# Nanobody variants against a bacterial DUF5615 family PIN-like protein

The starting design was a 126-residue nanobody (VHH) that sat against a helical surface of a bacterial DUF5615 family PIN-like protein. All structures and binding effects described here are model predictions, not experimental findings.

Target sequence: MRFLVDEQLPPALARYLSLAGHDAQHVSDIGLARAADSVVWREAMRIGAILVSKDEDFVSLVPSSQGQGRLIWMRTGNASRAAIIQTFEAALPQLLEALASGESIIEVNDGQSSS

Starting nanobody: EVQLVESGGGLVQPGGSLRLSCAASGRSISDFILAWYRQAPGKGRELVAGILFFELGHYADSVKGRFTISRDNAKNTLYLQMNSLRPEDTAVYYCAATDIFSDRPLRGGPRMFDYWGQGTLVTVSS

Computed backbone of the complex, before any changes:
């Protein structure tokens, strides 16, 4: 699968996904580190990437994308970089299953599951 | 800065087992994405297995079910348990690390890793 990791999340998530055999980039790797949300969203759709972000503003963009846009929404709060990465690592098998089943928005919580 | 030193390579018969170790110094391995690569004669470096924190090892298809990556943070050491070895597993095996907190641009494949060991030779031969 292809992933684009948003600026508020650690670049290590993209590195981890690349290690797992996916095509993953962080926005800083493609010159979008300070880009507006609309630019980031449009780039994710253009390259067919699943966006990984903490920003709830992207949630509202998924329905208007007509099935092109997909989002992993990280609701980890004030968690440290290490805790965010650990949460993502623990959730990855379920995230991949949900994406394969056609889910367009997958919410990740640091102690709470909702989807 | 971290320094990585591999050990445990050697000559083994097909079907045998070896355990490779990668001892780290300078920094804790808990700060790194860690991997084993191998390079057969005349070939490029190939990912064998990778690990981030604990139990979620990632494996090349050619080694799944035979190799196990693990880490011991208390000993600051990465391991590769290699079972059911085949002649095609003959290669120099390298330990590699990249910092979880690095701001460095992402590169694919081996270029993703900032730190490398010297390698340890594994020969699988009758």
């Amino acid at each position: 699968m292809r992933f684009l990791v948003d600026e508020q999340l650690p670049p290590a998530l993209a590195r981890y996904l690349s290690l797992a055999g996916h095509d993953a980039q962080h926005v800083s790797d493609i010159g979008l580190a300070r880009a507006a949300d609309s630019v980031v969203w449009r780039e994710a759709m253009r390259i067919g990437a699943i966006l990984v972000s903490k920003d709830e503003d992207f949630v509202s963009l998924v329905p208007s994308s007509q099935g092109q846009g997909r989002l992993i929404w990280m609701r980890t709060g004030n968690a440290s970089r290490a805790a965010i990465i650990q949460t993502f690592e623990a959730a990855l098998p379920q995230l991949l299953e949900a994406l394969a089943s056609g889910e367009s928005i997958i919410e990740v919580n640091d102690g709470q599951s909702s989807s | 800065e971290v320094q990585l030193v591999e050990s445990g390579g050697g000559l083994v018969q097909p079907g045998g087992s070896l355990r490779l170790s990668c001892a780290a110094s300078g920094r804790s391995i808990s700060d790194f994405i860690l991997a084993w690569y191998r390079q057969a004669p005349g070939k490029g470096r190939e990912l064998v297995a990778g690990i981030l924190f604990f139990e979620l090892g990632h494996y090349a298809d050619s080694v799944k079910g035979r190799f196990t990556i693990s880490r011991d943070n208390a000993k600051n050491t990465l391991y590769l348990q290699m079972n059911s070895l085949r002649p095609e597993d003959t290669a120099v095996y390298y330990c590699a690390a990249t910092d979880i907190f690095s701001d460095r641009p992402l590169r694919g494949g081996p270029r993703m890793f900032d730190y490398w060991g010297q390698g340890t030779l594994v020969t699988v031969s009758s």

Residues are numbered sequentially along each chain, without an antibody numbering scheme.

In the binder's CDR2 loop, L52, F53 and H58 together covered target Y16, A20, I85, Q86 and E89. In CDR3, I100 lay against target A12, F101 against target R81 and A82, and D103 formed a salt bridge with that same R81. Binder D99, R104, L106 and M112 gathered around target R15, joined by I33 from CDR1, while framework residue L47 rested on target L19.

Each variant was compared with the incumbent, the best design up to that point.

## 1. D99->R + S102->A

This pair of CDR3 mutations was predicted to be very harmful. Binder D99 had made a backbone hydrogen bond with target R15, while S102 only grazed target P11 and R15. The variant could not be placed reliably on the target, so its contacts were unknown. Turning a negative charge positive beside an arginine may have caused repulsion, but the two mutations were not tested separately.

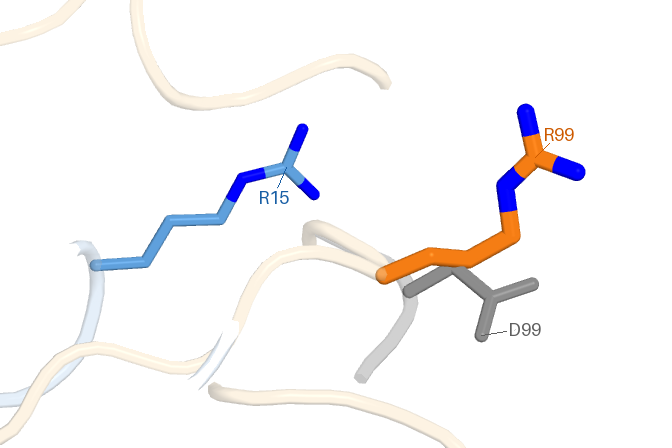
D99->R with the variant laid onto the earlier pose, showing the old side chain in gray, the new one in orange and target R15 in blue. Here and below, any dashes link polar atoms that lie close in one sampled model; some don't hold up in repeat predictions, and the text doesn't count them.

## 2. F54->N + I100->W

Combining F54->N in CDR2 with I100->W in CDR3 was computed to be strongly unfavorable. Binder F54 had made only glancing contact with target Q86 and E89, and I100 had rested on target A12. Again no dependable pose emerged. Tryptophan might have been too bulky for the space isoleucine occupied, although the polar asparagine could also have contributed.

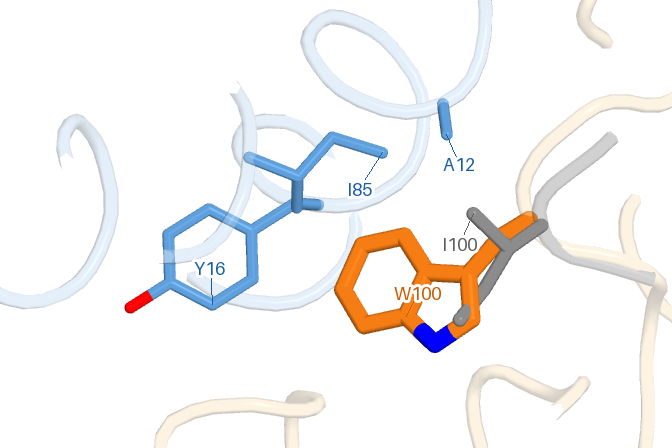
I100->W with target A12, Y16 and I85, the variant laid onto the earlier pose.

## 3. S102->G

Glycine at CDR3 position 102 was predicted to be harmful. The serine had scarcely reached target P11 and R15, and the variant's placement was uncertain, so contacts did not explain the result. Glycine allows more backbone conformations and may have loosened the loop.

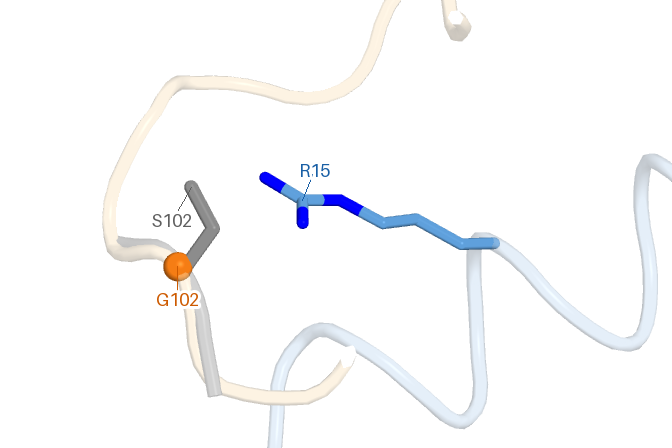
S102->G beside target R15.

## 4. F54->L

The CDR2 mutation F54->L was predicted to be helpful. Where phenylalanine had only brushed target Q86 and E89, leucine settled against target E89 and A90 and made a backbone hydrogen bond with E89. Binder I100 also gained contact with target A82. The smaller hydrophobic side chain probably let the loop fit more closely against this helix. This variant became the incumbent.

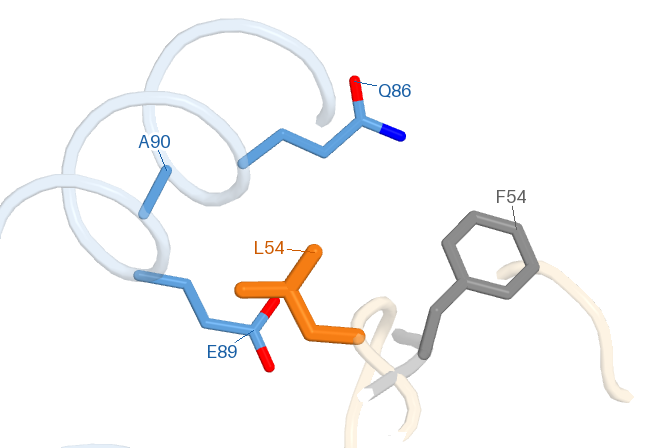
F54->L with target Q86, E89 and A90.

## 5. I100->M

Methionine in place of I100 in CDR3 was computed to be unfavorable. Isoleucine had touched target A12, A82 and I85, spanning two helical segments, whereas methionine kept only I85. Binder F101 gained contact with target I85, but binder D103 lost its salt bridge to target R81. A flexible, unbranched chain apparently filled this space less well, despite being hydrophobic too.

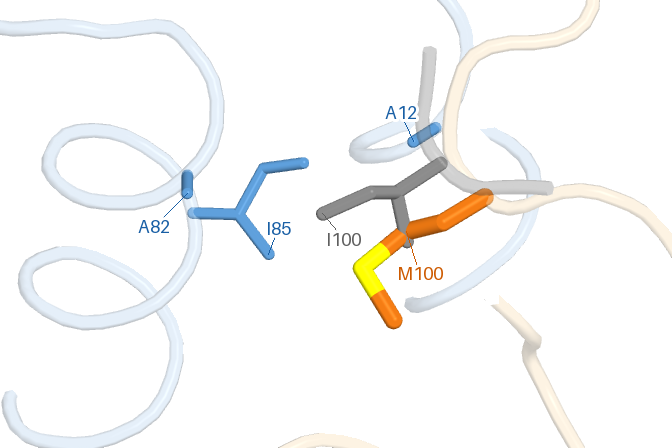
I100->M with target A12, A82 and I85.

## 6. L52->A

Trimming CDR2 residue L52 to alanine was computed to be strongly favorable. Leucine had contacted target Y16 and E89, and alanine retained only Y16. Elsewhere, binder L54 gained packing against target Q86, while binder T98 gained packing and D99 a backbone hydrogen bond with target R15. In exchange, binder I33 lost contact with that arginine, and binder F101 and R104 lost backbone hydrogen bonds to target R81 and R15, respectively.

These mixed changes did not readily account for so large an effect. Their spread suggested that removing bulk let the whole interface reseat. The mutation was carried forward with F54->L.

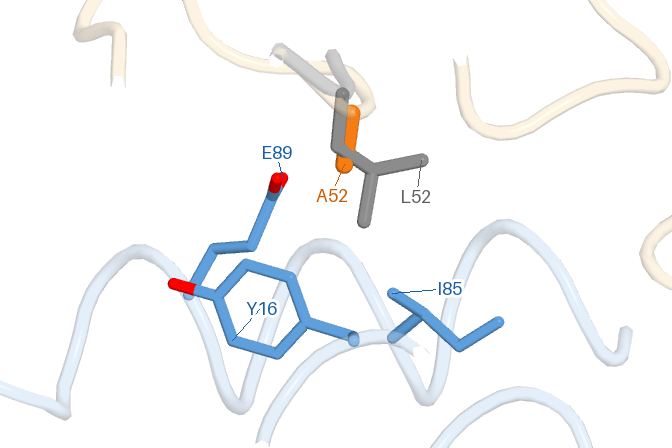
L52->A with target Y16, I85 and E89.

## 7. F101->V

In CDR3, F101->V was predicted to be harmful. The ring's packing against target R81 gave way to a backbone hydrogen bond. Neighboring binder I100 lost both its own hydrogen bond to R81 and its contact with target A12. New contacts from binder R104 to target R15 and binder L106 to target A14 evidently did not compensate. An aromatic ring offers arginine a broad surface that valine probably could not replace.

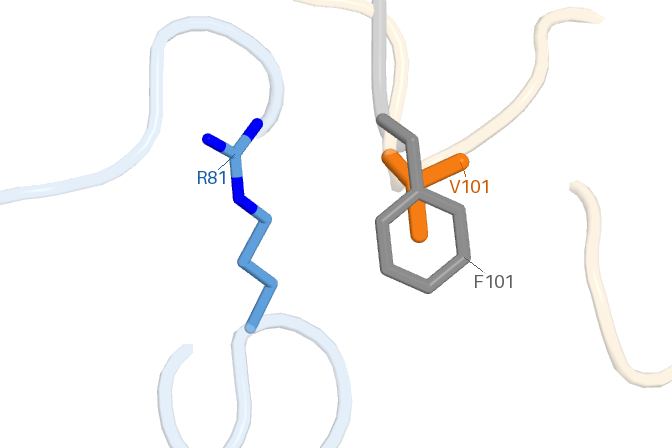
F101->V beside target R81.

## 8. I100->L

Exchanging I100 for its isomer leucine was predicted to be very harmful. The backbone hydrogen bond to target R81 survived, but packing against target A12, A82 and I85 disappeared. Leucine branches one carbon farther from the backbone than isoleucine does. Together with the methionine result, this suggested that the site required a particular shape as well as hydrophobicity.

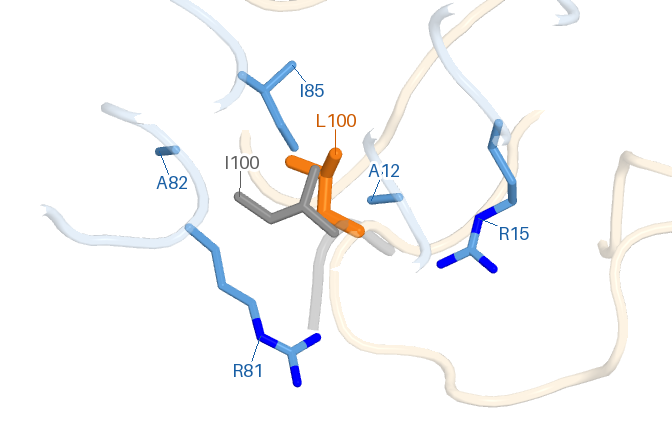
I100->L with target A12, R15, R81, A82 and I85.

## 9. D103->N

The CDR3 mutation D103->N was computed to be highly unfavorable. Aspartate had touched target P11 and formed the salt bridge with target R81, whereas asparagine held no consistent contact. Binder L54 also lost target Q86, and binder T98 lost a hydrogen bond to target R15, although binder R104 gained one there. Because asparagine is similar in size but neutral, the missing charge was the likeliest cause.

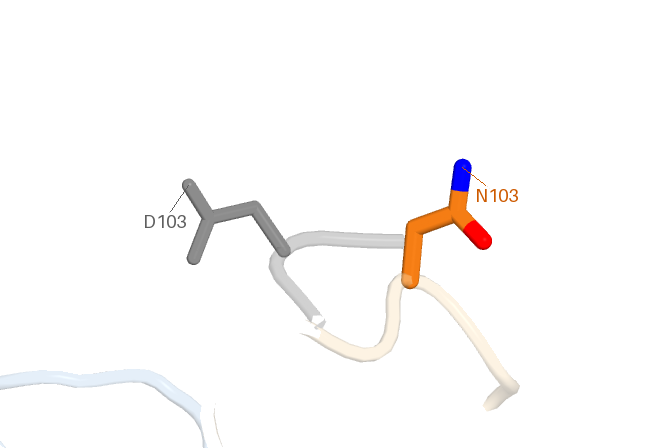
D103->N with the old binder laid onto the new pose and no target residue near enough to draw.

## 10. I100->Y

A strongly unfavorable effect was computed for tyrosine at binder position 100. It kept contact with target I85 but gave up target A12 and A82 and the backbone hydrogen bond to target R81. Binder R104 gained a backbone hydrogen bond to target R15. Like methionine and leucine, the large ring seemed unable to bridge the two helical segments.

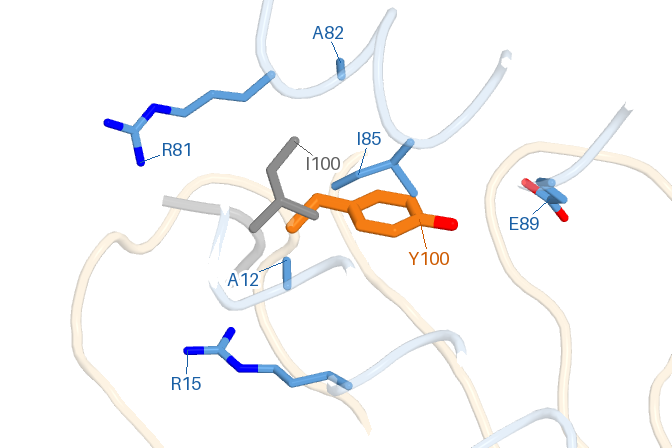
I100->Y with target A12, R15, R81, A82, I85 and E89.

## 11. H58->L

Replacing H58 in CDR2 with leucine was predicted to be harmless, with no clear gain. Histidine had hydrogen-bonded to target Y16 and lain against Y16 and A20, while leucine leaned on target L19 and A20. Either the hydrogen bond contributed little or the new hydrophobic contact offset its loss. The incumbent kept H58.

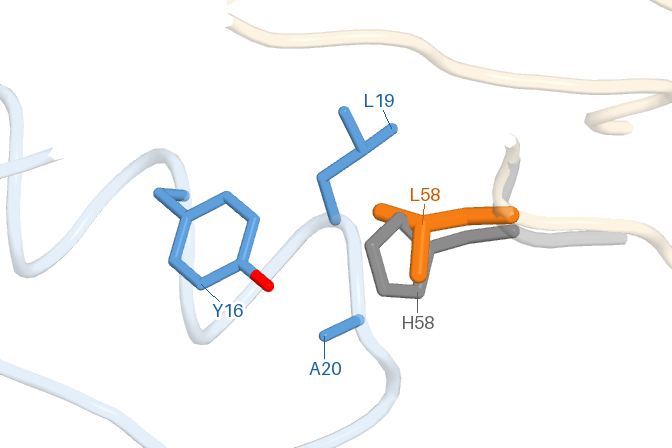
H58->L with target Y16, L19 and A20.

## 12. T98->V + L106->V

Together, these two CDR3 valines were predicted to be helpful. Binder V98 still lay against target R15, without threonine's hydrogen bond. Binder V106 preserved leucine's packing on that arginine and its backbone hydrogen bond to target D29. Binder I100 gained packing against target R81, and binder R104 gained a backbone hydrogen bond to target R15. Hydrogen bonds were lost from binder H58 to target Y16 and from binder D99 and S102 to target R15.

Valine restricts the backbone and may have helped shape the loop, but neither mutation could be credited alone. Both entered the incumbent.

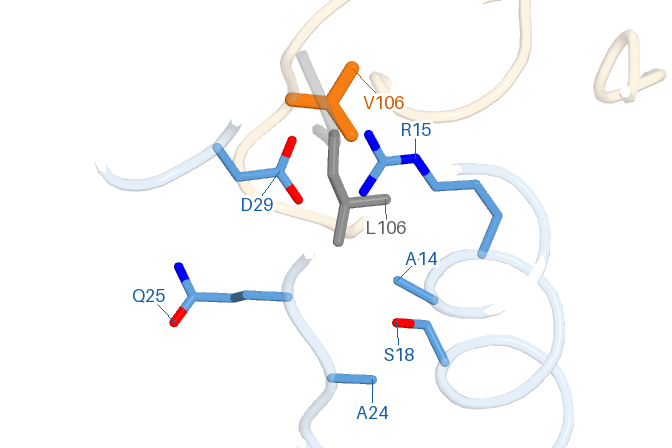
L106->V with target A14, R15, S18, A24, Q25 and D29.

## 13. F53->H + R104->D

Pairing F53->H in CDR2 with R104->D in CDR3 was computed to be unfavorable. Histidine retained contact with target A82 and Q86 and the backbone hydrogen bond to target E89, but lost target I85. Aspartate kept the backbone hydrogen bond to target R15. The lost hydrophobic contact could have been responsible, as could an effect of the charge reversal on the loop.

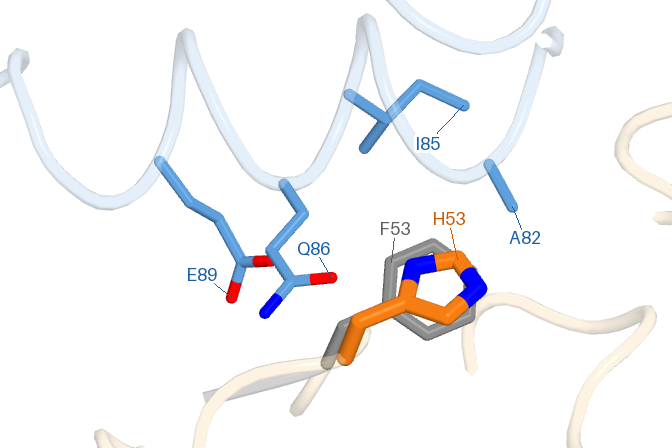
F53->H with target A82, I85, Q86 and E89.

## 14. L34->Q + D103->S

The variant with L34->Q in CDR1 and D103->S in CDR3 was predicted to be very harmful. Binder position 34 only skimmed target L19 before and after. S103 lost the salt bridge to target R81 and hardly reached target R15. Other contacts shifted both ways, with losses including backbone hydrogen bonds from binder I100 to target R81 and binder V106 to target D29. The parallel with D103->N pointed to the missing charge, though a polar residue at position 34 may also have disturbed the nanobody.

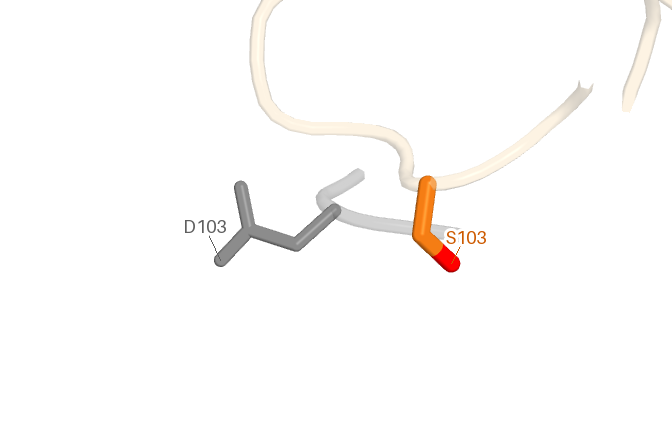
D103->S with the old binder laid onto the new pose and no target residue within drawing range.

## 15. F53->Q

Glutamine at CDR2 position 53 was computed to be about neutral. It reproduced phenylalanine's packing against target A82, I85 and Q86 and the backbone hydrogen bond to target E89. An aromatic ring therefore seemed unnecessary here. The incumbent retained F53.

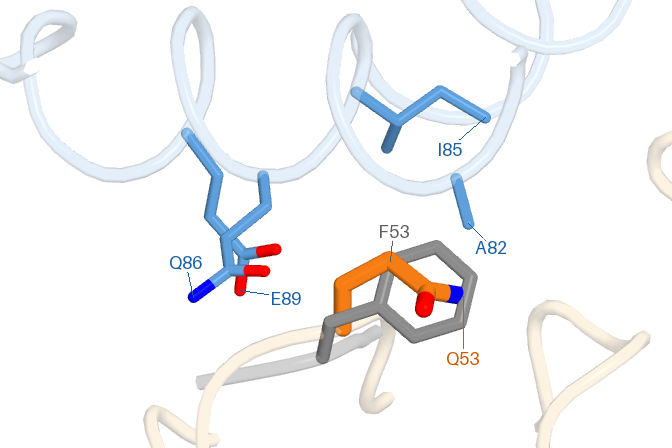
F53->Q with target A82, I85, Q86 and E89.

## 16. M112->D

The CDR3 mutation M112->D was predicted to be harmless but no better. Methionine had touched target R15, S18 and L19, while the shorter aspartate reached only R15. The lost contacts may have mattered little, or attraction to the arginine may have balanced them, although no salt bridge appeared. The mutation was not carried forward.

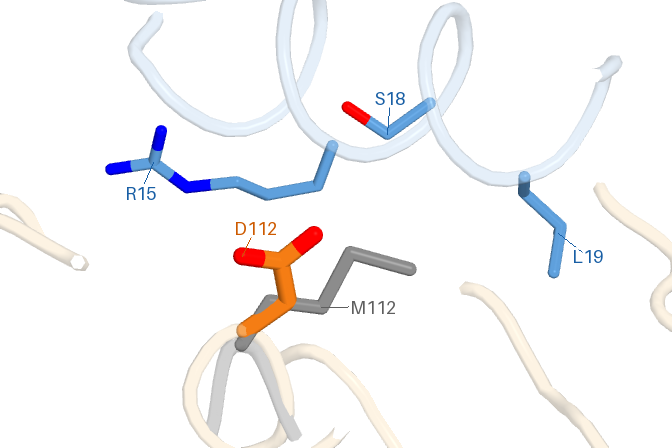
M112->D with target R15, S18 and L19.

## The final design and what the target wants

The best design overall was variant 12, carrying L52->A + F54->L + T98->V + L106->V. Its predicted binding was far more favorable than that of the start, and its interface was modelled with confidence.

Final nanobody: EVQLVESGGGLVQPGGSLRLSCAASGRSISDFILAWYRQAPGKGRELVAGIAFLELGHYADSVKGRFTISRDNAKNTLYLQMNSLRPEDTAVYYCAAVDIFSDRPVRGGPRMFDYWGQGTLVTVSS

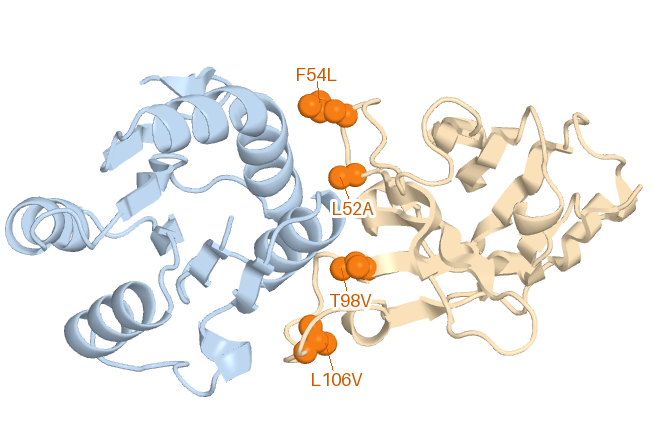
The final complex, with the target in pale blue, the binder in pale orange and side chains that differ from the start as orange spheres.

The predictions favor a binder whose CDR3 fits closely around target R81. That means isoleucine at position 100 to span target A12, A82 and I85, phenylalanine at 101 to lie against the arginine, and negatively charged aspartate at 103 to pair with it. In CDR2 they favor modest hydrophobic side chains, with alanine at 52 against target Y16 and leucine at 54 against target Q86, E89 and A90. Beside target R15, they favor valines at binder positions 98 and 106, judged only as a pair.

Binder positions 53, 58 and 112 appear more forgiving, having accepted glutamine, leucine and aspartate, respectively. The predictions argue against reshaping binder I100, shrinking F101 to valine, neutralizing D103 or placing glycine at 102, and more tentatively against a positive charge at 99 next to target R15.